Q: The target is a DUF1858 domain-containing protein from Thermodesulfobacteriota: MDQADGFQKDPITPQMTLIDIIYRWRSTEQVFVAYEEQAGVCLRCRALFDTLAAAAEKYGLDLNRLLADLNALARISDCEKGDFP

The starting nanobody, numbered sequentially along its chain, is: QVQLVESGGGLVQAGDSLRLSCAASGRLDDILFMGWFRQAPGKERERVASIASRGGSTDYADSVKGRFTISRDNAKRTLYLQMNTLKPEDTAVYYCAAFAYGGRFYWGQGTQVTVSS

Modelled complex:
Amino acid sequence: MDQADGFQKDPITPQMTLIDIIYRWRSTEQVFVAYEEQAGVCLRCRALFDTLAAAAEKYGLDLNRLLADLNALARISDCEKGDFP
Amino acid sequence: QVQLVESGGGLVQAGDSLRLSCAASGRLDDILFMGWFRQAPGKERERVASIASRGGSTDYADSVKGRFTISRDNAKRTLYLQMNTLKPEDTAVYYCAAFAYGGRFYWGQGTQVTVSS
């Protein structure tokens, strides 16, 4: 029935901007850094104010994998500082 | 697919240094970054430091900046955490972690660091 890791569905959606995601879950910046280094594009300088969907389309990123990566970190990061869903 | 084994923990005095090692094996192709987490008794596991698999960008928790240094040796497939100026507050089980593309964490078994005053 209930699974701890699945209790809250994904807090990060394709419609959220990179800046809002990084602000809310600081550790998610590491995901963007890794994608930038693999893809050779600066997401944080060129897409910071874009939605995830728009950024993924613009730079040919796999949106589903990006969301999975970000949400895995967001679920862990919610325990570090006083932001609780 | 990914196995992580930590070593180098121990009992030290405040002000001492320790160097933790994490031997990584298995398929590392899809690892986006690796890092160290720690968990003290009765507390949540917290991020300590991370390093990107490509390019080597690092990030640190505020509580350890300037005292801890993460690094890696790709030839040895080993991740390091140099911990200087240790404080009793650094007492915890330290875990090596690898974060894989697609949202999966791999964890080591942990190594105890105890800092006495």

A: All structures and outcomes here come from prediction, and no binding has been measured.

Q: What does L32W/R54I do to the starting design?

A: The pair is predicted to be deleterious. It puts a bulky ring in CDR1 and removes a positive charge from CDR2. Neither design has a reliable placement on the target, so contacts cannot explain the decline. The start remains the incumbent.

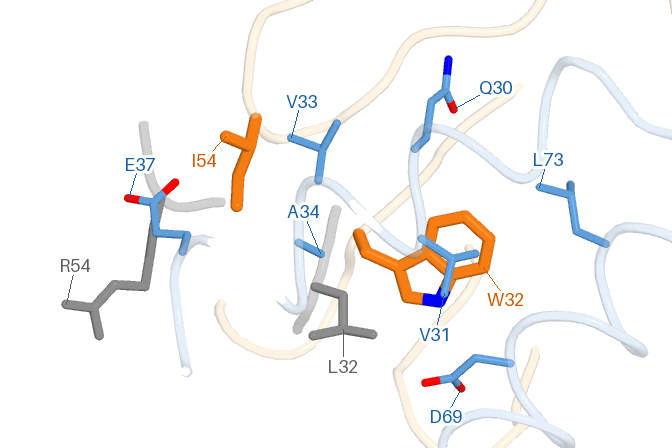
L32W/R54I near target Gln30, Ala34, Glu37 and Asp69, with old side chains gray, new ones orange and target residues blue. Throughout, dashed lines are the polar contacts of just the one model drawn; the description keeps to bonds found in a majority of the models.

Q: How about A52K/Y101F?

A: The modelled interface deteriorates. CDR2 gains a long, charged side chain and CDR3 loses a hydroxyl, but with the docking still uncertain, neither can be blamed. Both are dropped.

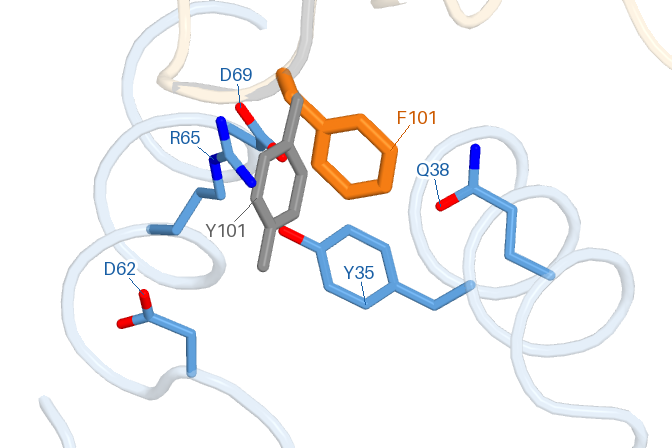
Y101F with target Tyr35, Gln38, Arg65 and Asp69.

Q: And A52S alone?

A: It is predicted to be beneficial. Where the alanine design had no settled position, the new serine in CDR2 hydrogen-bonds to target Glu37. A small hydroxyl donor suits a carboxylate and plausibly helps anchor the loop. This becomes the incumbent.

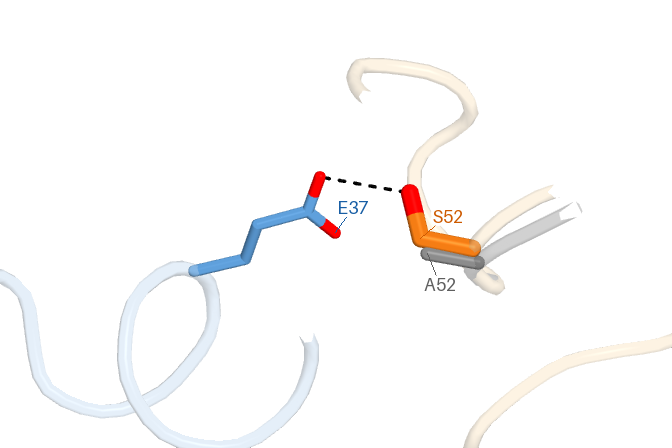
A52S with target Glu37.

Q: What follows from G55N/S57T?

A: This is predicted to destabilize the complex severely. In CDR2, Gly55 grazes target Glu37, while Ser57 brushes target Val33 and Glu37. With both enlarged, no dependable binding mode remains. Crowding is possible, though the round cannot separate the swaps. Neither is kept.

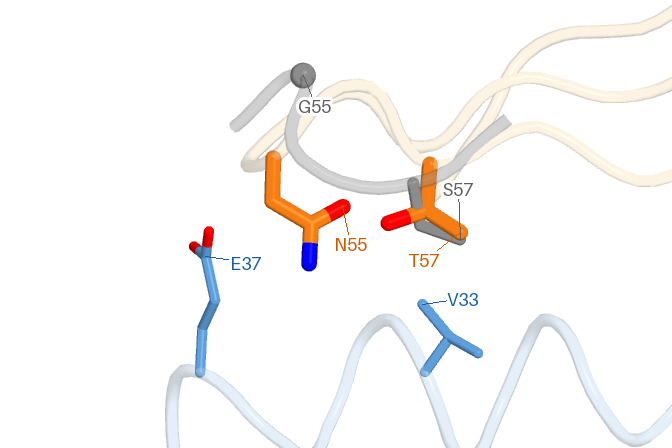
G55N/S57T with target Val33 and Glu37.

Q: What about S50V?

A: It is predicted to be very harmful and is discarded. Ser50 in CDR2 hydrogen-bonds to target Gln30. Valine's branched hydrocarbon side chain cannot do that, which may be why the docking becomes uncertain.

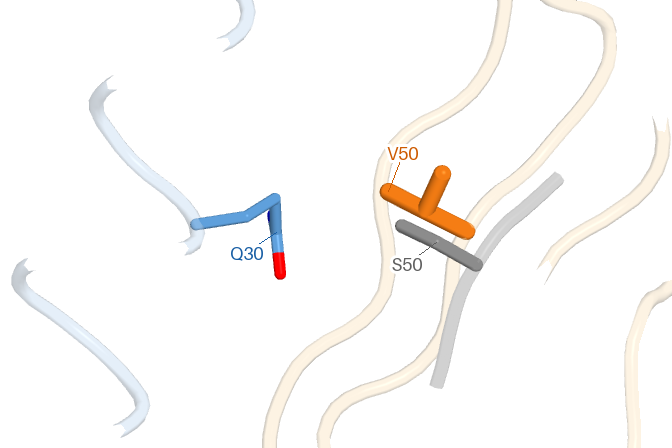
S50V with target Gln30.

Q: How does G103R fare?

A: The modelled interface deteriorates sharply. Gly103 in CDR3 hydrogen-bonds through its backbone to target Asp69. Arginine might seem a natural partner for an acid, yet the nanobody loses its defined placement. The close backbone approach may depend on glycine's size or flexibility. Glycine stays.

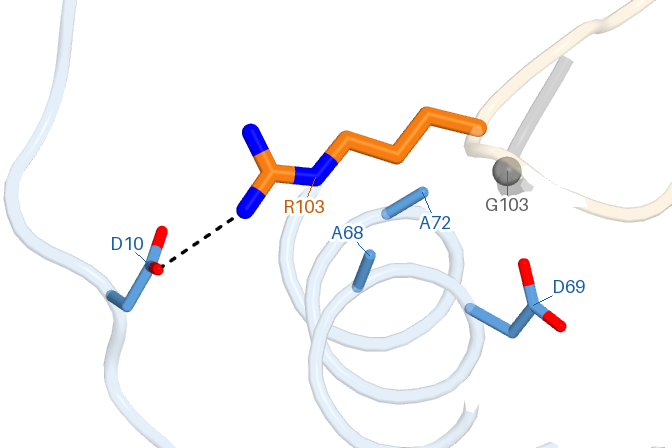
G103R with target Asp10, Ala68, Asp69 and Ala72.

Q: And next door, G102V?

A: That swap is predicted to be neutral. Valine preserves the glycine's backbone hydrogen bond to target Asp69 and rests against target Arg65. Binder Gly55 and Ser57 also gain hydrogen bonds to target Glu37. The position evidently has room, but the extra contacts bring no net gain, and the incumbent stands.

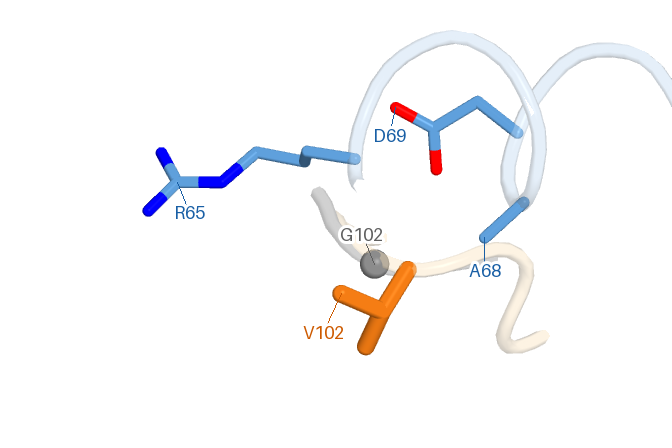
G102V with target Arg65, Ala68 and Asp69.

Q: What comes of D59S/F99L?

A: Together they are predicted to be helpful. In CDR2, Asp59 has no lasting contact, whereas serine lies against target Gln30. In CDR3, Phe99 presses on target Asp69, Ala72 and Leu73, while leucine only skims those and Val31. Shedding a negative charge near an acidic target could help, as could trimming a ring, but the credit cannot be divided. Both enter the incumbent.

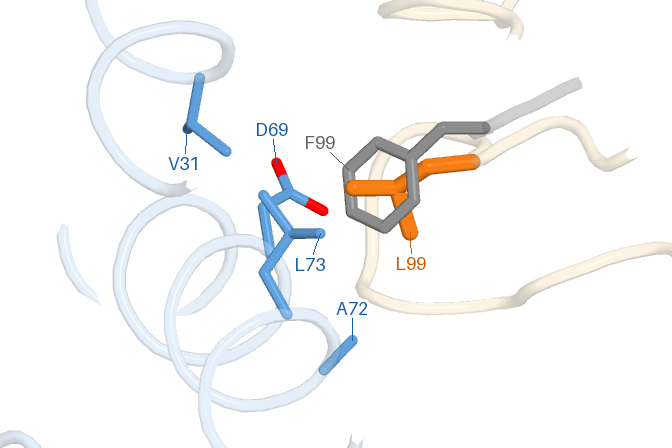
F99L with target Val31, Asp69, Ala72 and Leu73.

Q: What is the effect of Y101D?

A: The modelled interface improves greatly. Tyr101 in CDR3 lies against target Tyr35, Gln38 and Arg65, hydrogen-bonding to Gln38. Aspartate instead hydrogen-bonds to Tyr35 and forms a salt bridge with Arg65, although it sits near the like charge of target Asp69.

Elsewhere, binder Gly55 and Ser57 gain hydrogen bonds to target Glu37, while binder Leu32 loses contact with target Tyr35 and Ser57 with target Val33. Those same bonds appear in the neutral G102V round, so the short polar side chain's own interactions are the likelier cause. The swap is carried forward.

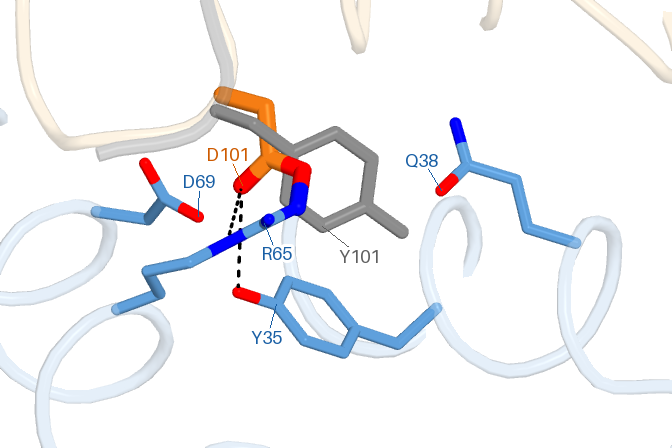
Y101D with target Tyr35, Gln38, Arg65 and Asp69.

Q: What happens with I51W/G55N?

A: The pair is predicted to be strongly deleterious. In the incumbent's CDR2, Ile51 hardly reaches target Gln30, and the Gly55 backbone hydrogen-bonds to target Glu37. The variant has no reliable docking. G55N features in both this decline and an earlier one, but never alone, and a large tryptophan could itself distort the loop. Both are dropped.

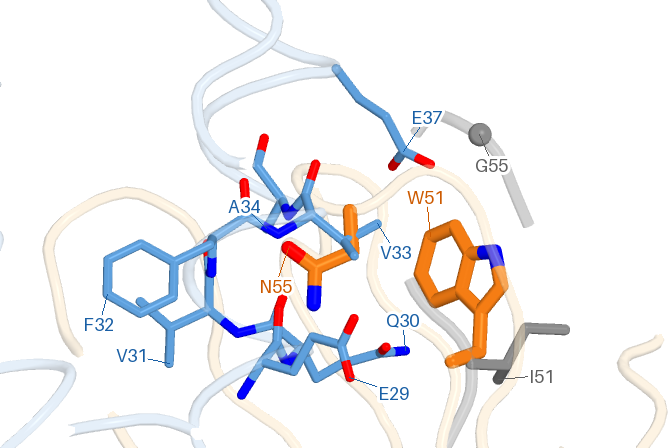
I51W/G55N laid onto the earlier design's pose, with target Gln30, Val33, Ala34 and Glu37.

Q: And F33Y?

A: It is predicted to destabilize the complex markedly. Phe33 in CDR1 nestles against target Gln30 and Leu73. One added hydroxyl leaves the placement uncertain, suggesting a snug site with no room or partner for it. Phenylalanine stays.

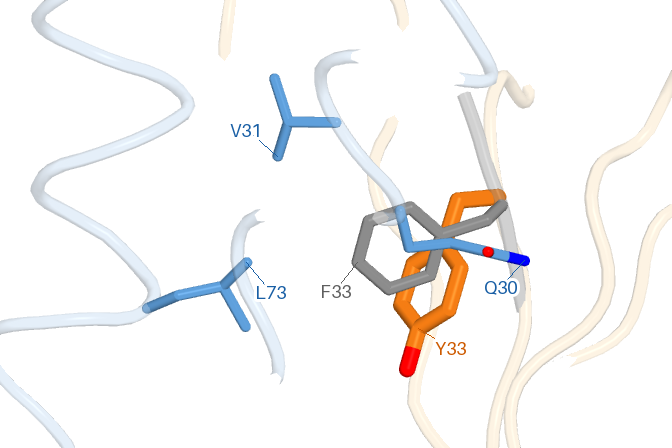
F33Y laid onto the earlier design's pose, with target Gln30, Val31 and Leu73.

Q: What does G55V do?

A: The modelled interface deteriorates badly. Glycine's backbone bond to target Glu37 disappears, and the nanobody docks differently, with valine just brushing target Cys45. A side chain that branches right beside the backbone may not suit this turn. The incumbent is unchanged.

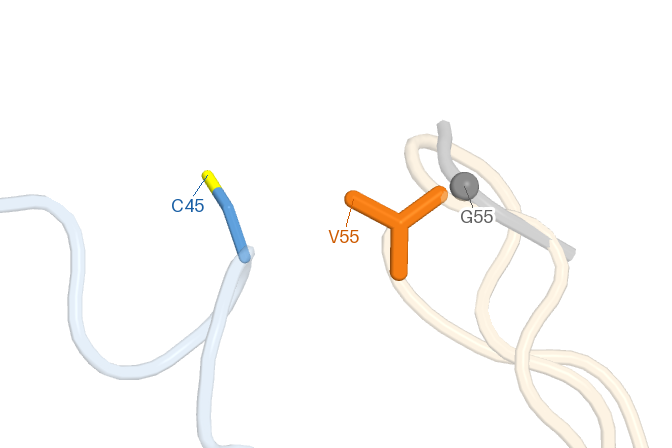
G55V with target Cys45, the old binder laid onto the new pose.

Q: How does L32F/L99F turn out?

A: It is predicted to be highly harmful. Binder Leu32 sits against target Ala34 and Asp69, and binder Leu99 against Asp69. With two rings the nanobody repositions, putting Phe32 on target Arg44 and Cys45 and Phe99 on target Ile22 and Glu29. Earlier incumbents accommodate Phe99, which casts suspicion on position 32 without isolating it. Both leucines stay.

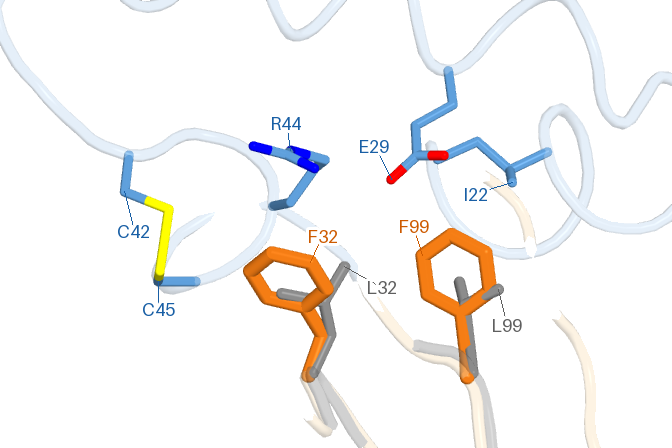
L32F/L99F with target Ile22, Glu29, Arg44 and Cys45, the old binder laid onto the new pose.

Q: What about L32K?

A: A large destabilization of the complex is predicted. Lysine could in principle pair with target Asp69, but leucine's contacts with it and Ala34 give way to uncertain docking. A compact nonpolar side chain seems to fit better, so the swap is discarded.

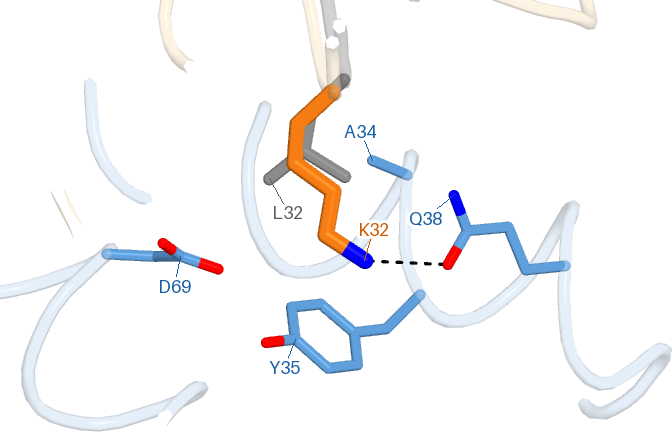
L32K with target Ala34, Tyr35, Gln38 and Asp69.

Q: And S50H?

A: It is predicted to be severely deleterious. Serine both touches and hydrogen-bonds to target Gln30, whereas the histidine design finds no settled position. Histidine can hydrogen-bond too, so this and the valine result suggest that smallness matters here. Serine stays.

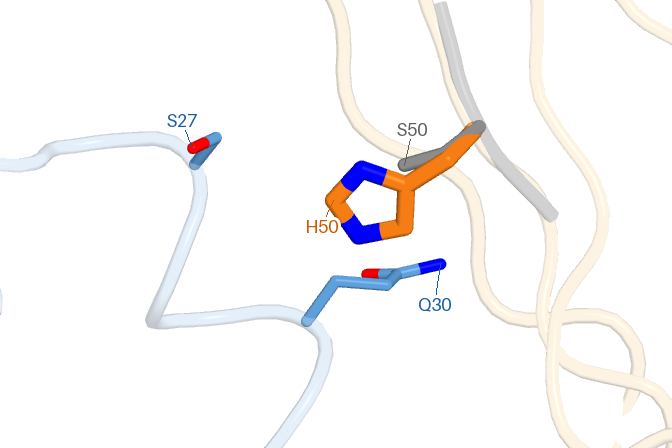
S50H laid onto the earlier design's pose, with target Ser27 and Gln30.

Q: What results from S57H/G102Y?

A: The modelled interface deteriorates substantially. Ser57 hydrogen-bonds to target Glu37 and, through its backbone, to target Gln30. Histidine bonds to Gln30 and leans on target Val33, but loses Glu37. Tyr102 retains the backbone bond to target Asp69, adds a hydrogen bond to target Asp62 and rests on target Arg65.

Binder Ser50 and Ser59 gain contacts with Gln30, and binder Arg54 with Glu37. However, binder Gly55 loses its bond to Glu37, and binder Asp101 its bond to target Tyr35. The losses may outweigh the gains, though neither swap can be singled out. Both are dropped.

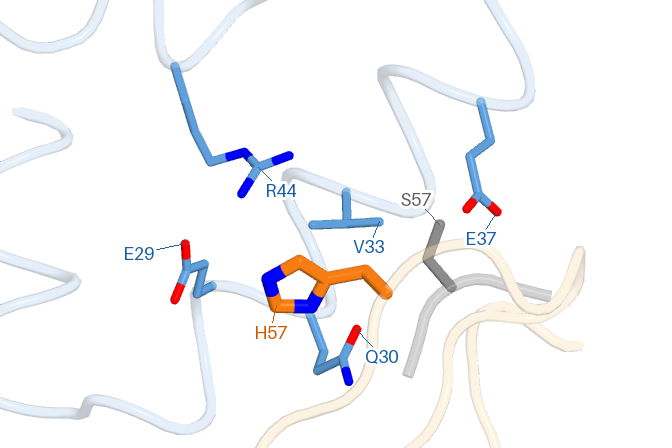
S57H with target Gln30, Val33 and Glu37.

Q: What does G55K/D101N do?

A: The pair is predicted to stabilize the complex. Lys55 keeps glycine's backbone bond to target Glu37 and lays its side chain against that residue, so glycine is not essential here. Asn101 gives up the salt bridge with target Arg65, but touches it and hydrogen-bonds to it through both side chain and backbone. The bond to target Tyr35 survives, and the like charge beside target Asp69 is gone. Either swap could supply the gain, and both are kept.

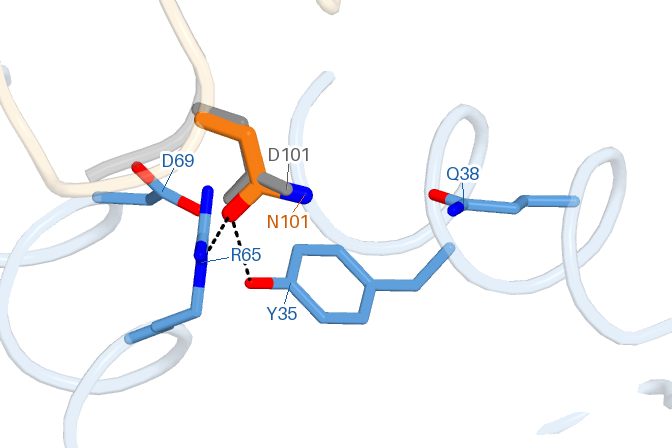
D101N with target Tyr35, Gln38, Arg65 and Asp69.

Q: Which design is best overall?

A: This incumbent, which carries A52S/G55K/D59S/F99L/Y101N relative to the start. Its modelled interface is far better and confidently placed: QVQLVESGGGLVQAGDSLRLSCAASGRLDDILFMGWFRQAPGKERERVASISSRKGSTSYADSVKGRFTISRDNAKRTLYLQMNTLKPEDTAVYYCAALANGGRFYWGQGTQVTVSS

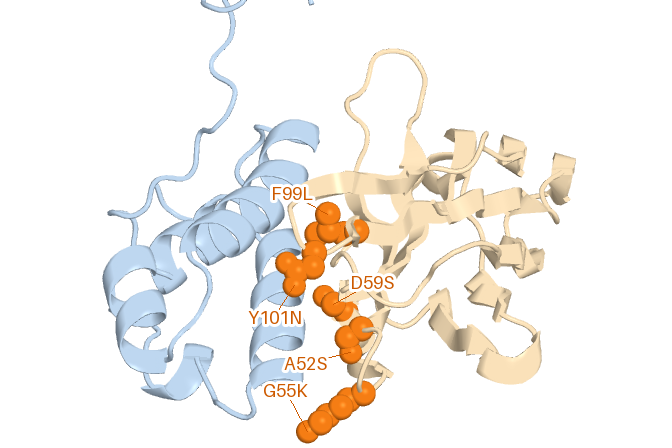
The whole final complex, with the target pale blue, the binder pale orange and side chains that differ from the start as orange spheres.

Q: What does this target want from a binder?

A: The predictions favor small hydrogen-bonding side chains facing the helix that bears target Gln30 and Glu37, here binder Ser50, Ser52 and Ser57. Binder position 55 adds a backbone bond to Glu37, as either glycine or lysine. Between target Tyr35 and Arg65, they favor a short polar residue at binder position 101, aspartate or asparagine. The backbones of binder Gly102 and Gly103 hold target Asp69, with room for valine at 102.

Nonpolar packing comes from binder Leu32 on target Ala34 and Asp69, Leu99 on Asp69, and Phe33 on target Gln30 and Leu73. Untested by swaps, binder Phe37, Phe105 and Trp107 cover the patch around target Leu73 and Ile76, and binder Asp30 forms a salt bridge with target Arg65.

The predictions disfavor larger side chains at binder position 50, a hydroxyl on the ring at 33, valine at 55, and lysine at 32 or arginine at 103, even with a target acid nearby.